User: One phenylalanine, on a strand of the Sphingomonas coenzyme PQQ synthesis protein D (PqqD), meets both the strands and a helix of this minibinder. How do substitutions in the binder change the fit?

Target: MSAIEIDDTMTVSRHHEMIAADIGDEAVILNVQNGYFFQLNRTAALIWGALETPVSVGTLCTMIADAHSVDPDTCRQDVIAFIADMHDREIVTIA

Starting binder: HNLIFEPVDKDDDPGKPITLFRLTGIEGLSLSMFERILEIVAGVLKKYPVDHKRAVKEINEKLAEIQ

Model: That residue is the target's F37, and the binder's second strand pairs with the strand carrying it. All structures and binding effects here are computed, not measured.

User: Binder L20, in that second strand, rests against target Y36 and F38. With L20T, would the binder hold on more firmly?

Model: Yes, more firmly, by prediction. Threonine keeps both contacts and adds a hydrogen bond to target R89, which probably explains the gain. This variant becomes the incumbent, the best so far and the base for further substitutions.

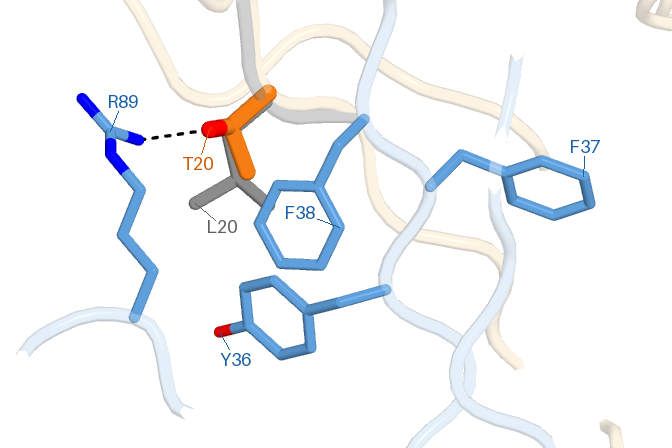
L20T beside target Y36, F37, F38 and R89, with the old side chain gray, the new one orange and target residues blue. These views use one predicted model apiece and draw its polar contacts as dashes; the description keeps to bonds found in a majority of the models.

User: K16 grazes target N41, P17 bonds to its backbone and touches target F82, and helix residue L38 lies on the target's sheet. Is the K16F, P17T, L38M variant a weaker or stronger partner?

Model: Stronger, the model suggests, and all three carry forward. F16 settles among target T43, A44, I47, I64, D78, V79 and F82. T17 bonds further with N41, and M38 adds target I29. Burying a ring in that largely nonpolar pocket plausibly helps, though no substitution is isolated.

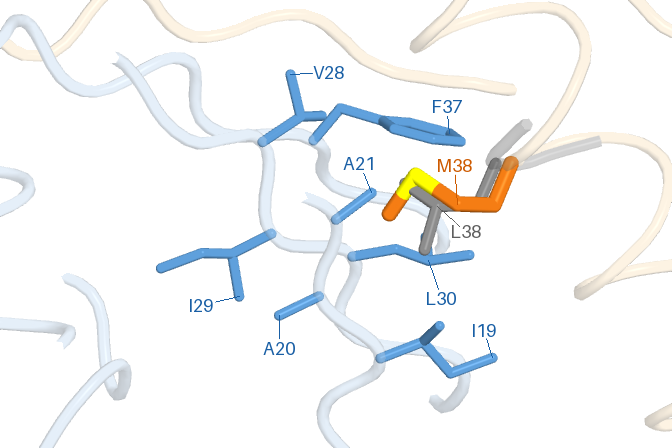
L38M with target I19, A20, A21, V28, I29, L30 and F37.

User: D9 forms a salt bridge with target R89, F21 pairs with and leans on target F37, and E35 skims target I19. Could D9P, F21L and E35Q boost affinity?

Model: No, predicted binding falls sharply. P9 loses the bridge, L21 keeps only the backbone bond, and Q35 stays peripheral. Either loss could matter.

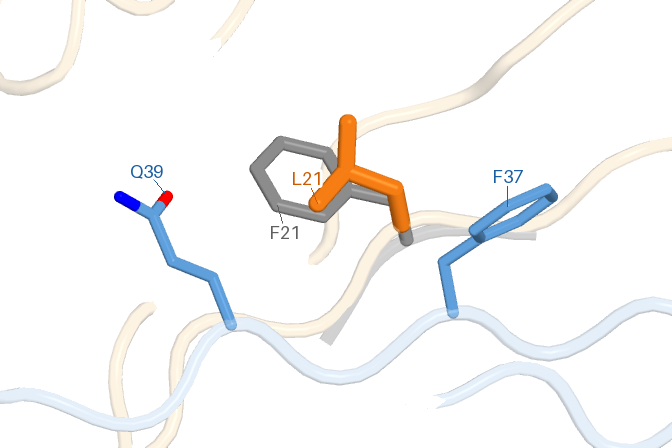
F21L with target F37 and Q39.

User: T19 pairs with the backbone of target Q39. Would T19V tighten the hold?

Model: No, the modelled hold is about the same, so the incumbent stays. Valine keeps the backbone bond, suggesting the hydroxyl is dispensable.

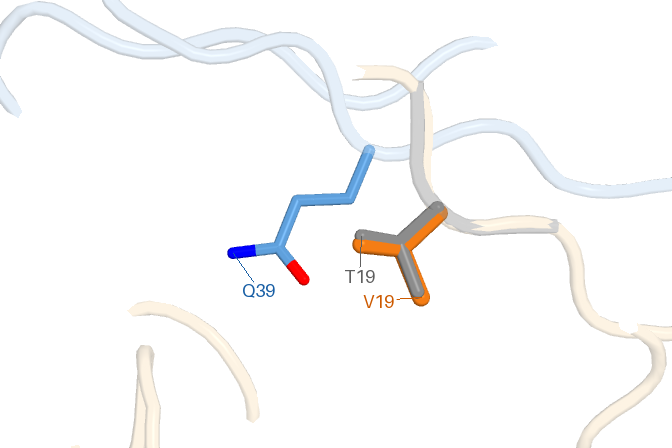
T19V beside target Q39.

User: I18 touches target F38, L40, F82 and R89. Is the I18M variant weaker or stronger?

Model: Neither, by prediction, and it is set aside. Methionine trades R89 for target D85 and I91, apparently an even exchange.

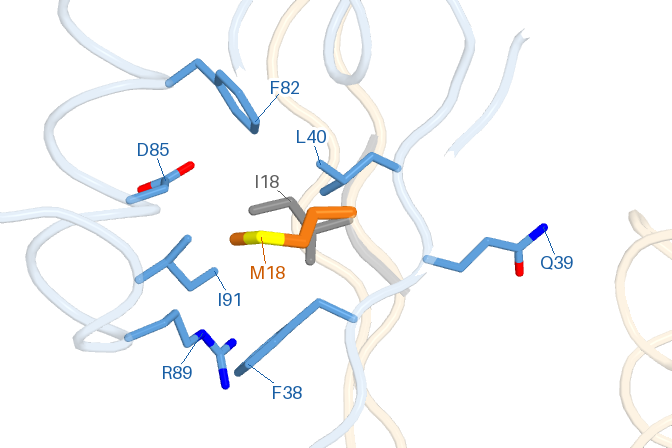
I18M among target F38, L40, F82, D85, R89 and I91.

User: F16 fills its pocket, F34 touches target L30 and V32, and M38 spans the sheet. Could F16D, F34R and M38L raise affinity?

Model: No, they are expected to lower it. D16 has no lasting contact, R34 swaps packing for a bond to V32's backbone, and L38 loses target I29. Charged residues probably suit these greasy surfaces poorly.

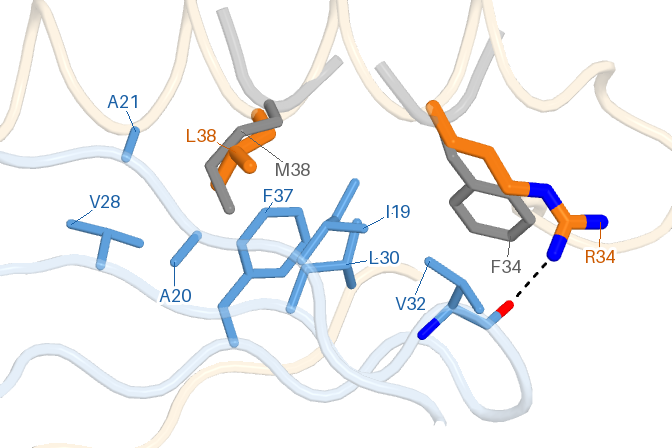
M38L and F34R with target I19, A20, A21, V28, L30, V32 and F37.

User: D13 sits near the like-charged target D85, L23 covers target G35 and F37, and loop residue P49 bonds to target Q39. Would D13F, L23R and P49Q give a firmer grip?

Model: No, a far looser one in the model. F13 meets target A81 and D85, Q49 adds a bond to target I23's backbone, and R23 keeps its strand pairing but stops packing on G35. These contacts do not readily explain so large a drop.

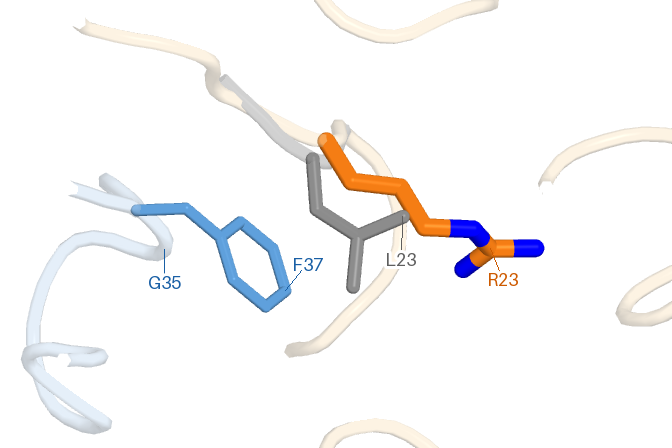
L23R beside target G35 and F37.

User: D11 bridges to target R89 but lies near target D85, P14 touches target D78, and T19 pairs with target Q39. Does the D11Y, P14V, T19V variant bind more weakly or strongly?

Model: More strongly, by prediction, making it the incumbent. Y11 lies against target F82 and D85, while V14 and V19 keep their predecessors' contacts. Replacing an acid beside D85 with a ring may outweigh the lost bridge. T19V alone is neutral, but the other two cannot be separated.

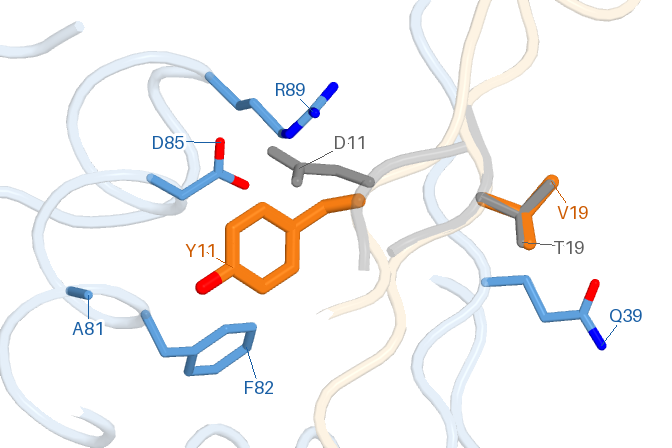
D11Y and T19V with target Q39, A81, F82, D85 and R89.

User: Y11 covers target F82 and D85. In the helix, A42 brushes target A21 and I23, and L45 touches target V28 and Q39. Could Y11H, A42L and L45T improve binding?

Model: No, computed binding declines. H11 loses F82, L42 packs against A21, I23 and V28, and T45 touches only I23. Binder M38 also loses target A20 and A21, so the bulkier L42 may be displacing the helix.

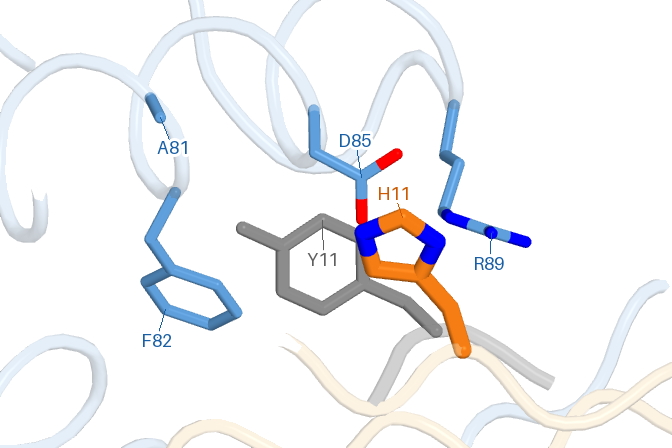
Y11H with target A81, F82, D85 and R89.

User: What about F16S in the pocket, M38I on the sheet and P49Y beside target Q39: a firmer hold?

Model: No, the predicted hold is much weaker. S16 merely brushes target N41, I38 loses target L30, and Y49 makes no stable contact. Binder Y11 also comes away. The emptied pocket is a likely contributor.

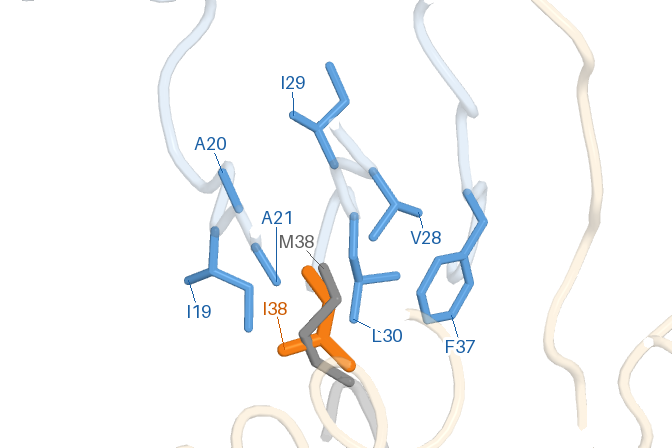
M38I with target I19, A20, A21, V28, I29, L30 and F37.

User: Y11 lies on target F82 and D85, T17 bonds to target N41, and V19 pairs with target Q39. Is the Y11P, T17P, V19T variant weaker or stronger?

Model: Weaker, the model indicates. P11 loses its contacts, and P17 touches N41 without hydrogen bonding; proline has neither a hydroxyl nor a backbone NH. T19 keeps the pairing, so the prolines are the likelier causes.

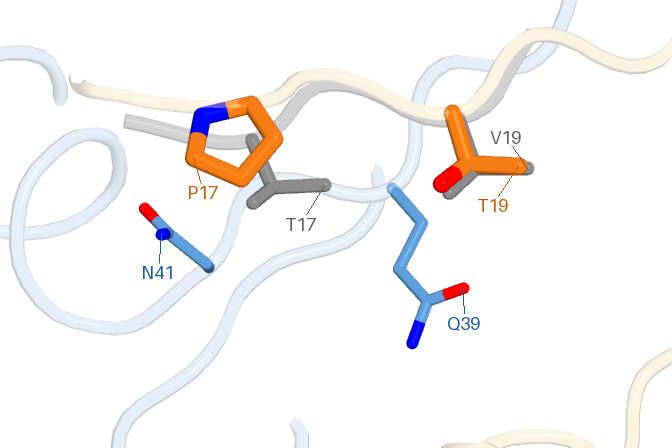
T17P and V19T beside target Q39 and N41.

User: F16 occupies the pocket, R22 rests on target Y36, and P49 bonds to target Q39. Could F16H, R22H and P49K boost affinity?

Model: No, expected affinity drops steeply. H22 bonds to target N34's backbone and K49 bridges to target D25, but H16 leaves the pocket and binder Y11 detaches. Histidine may be too polar for that hollow.

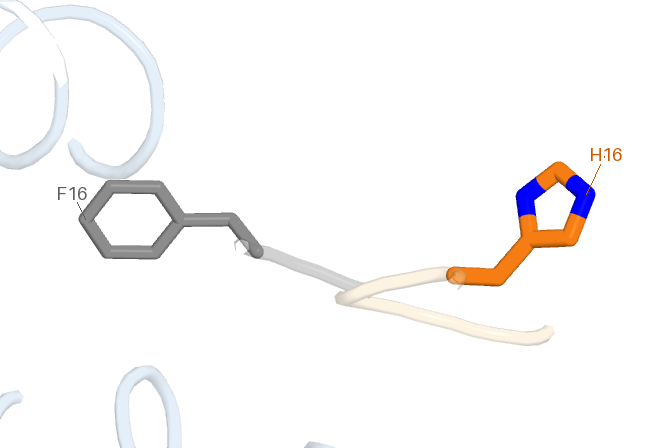
F16H, with the old binder laid onto the new pose and no target residue near enough to draw.

User: Y11 and F16 both touch target F82, while T20 touches target Y36 and F38 and bonds to target R89. Would Y11R, F16Y and T20P hold more firmly?

Model: No, far less firmly, by prediction. R11 bridges to target D85 but nears the positive R89. Y16 stays at the pocket, losing target A44 and I64. P20 retains only F38, and proline may distort the paired strand. Any of the three could contribute.

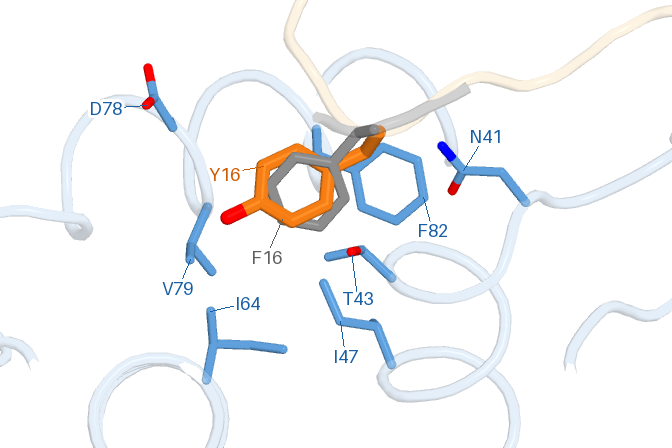
F16Y with target N41, T43, I47, I64, D78, V79 and F82.

User: V14 touches target D78, F16 sits in the pocket, and F34 meets target L30 and V32. Is the V14Q, F16W, F34Y variant weaker or stronger?

Model: Apparently neither in the model, so the incumbent stands. Q14 keeps D78, W16 fills the pocket, and Y34 adds a bond to V32's backbone. Both aromatic sites seem to accept a larger ring.

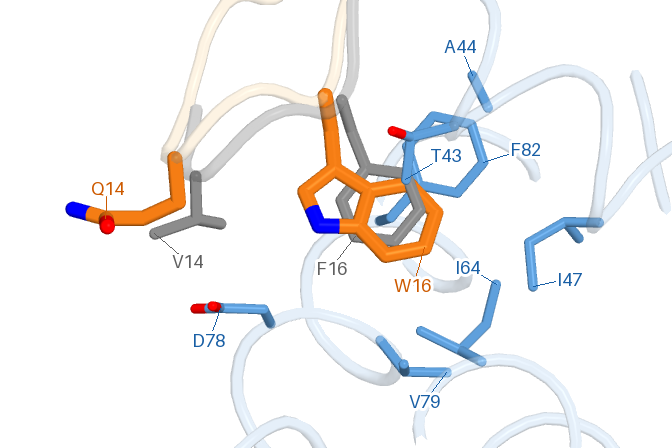
F16W and V14Q with target T43, A44, I47, I64, D78, V79 and F82.

User: Loop residue G15 bonds through its backbone to target N41. Could G15R boost binding?

Model: No, predicted binding stays level, and G15 remains. Arginine adds bonds to target T43 and H68 and a salt bridge to target D78. The cost of desolvating and ordering it may cancel those gains.

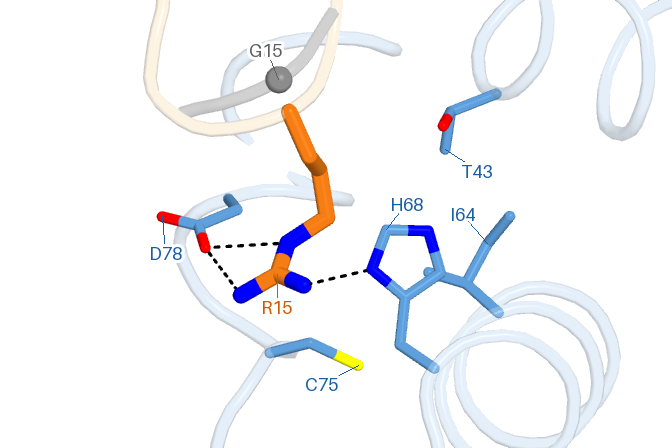
G15R with target T43, I64, H68, C75 and D78.

User: T20 touches target Y36 and F38 and bonds to target R89. Would T20S grip more firmly?

Model: No, about as firmly in the model, so T20 stays. Serine loses Y36 but keeps F38 and the R89 bond, suggesting the hydroxyl matters more than the methyl.

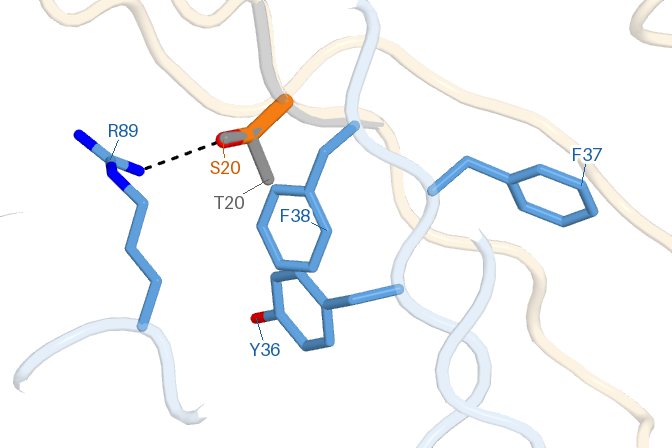
T20S with target Y36, F37, F38 and R89.

User: Which design comes out best?

Model: The one carrying D11Y, P14V, K16F, P17T, T19V, L20T and L38M, predicted to bind far better than the start.

Final binder: HNLIFEPVDKYDDVGFTIVTFRLTGIEGLSLSMFERIMEIVAGVLKKYPVDHKRAVKEINEKLAEIQ

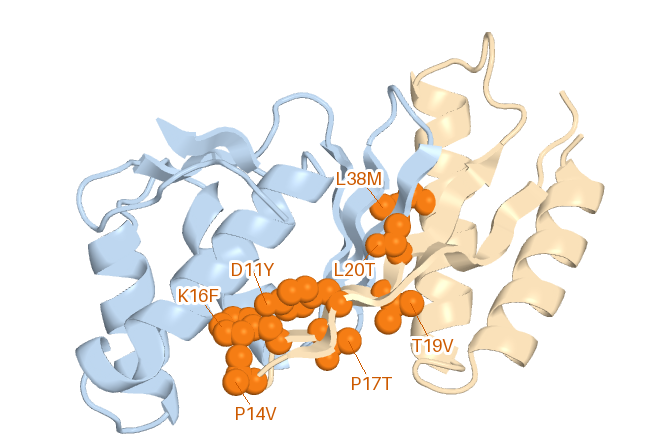
The final complex, with the target pale blue, the binder pale orange and side chains differing from the start as orange spheres.

User: What does this target want from a binder?

Model: The predictions favor a strand, binder positions 17 to 23, paired along target G35 to N41. Position 16 suits phenylalanine or tryptophan, filling the pocket by target V79 and F82. Position 20 suits a small hydroxyl residue facing target R89, and position 18 isoleucine or methionine.

The favored design also has binder Y11 on target F82, T17 at target N41, F21 and L23 on target F37, and F34 and M38 across the target's sheet, though evidence for these comes from combined substitutions. On similar evidence, the predictions discourage small or polar residues at 16, prolines at 9, 11, 17 or 20, and replacing P49. Extra polar contacts at the rim bring no predicted gain by themselves.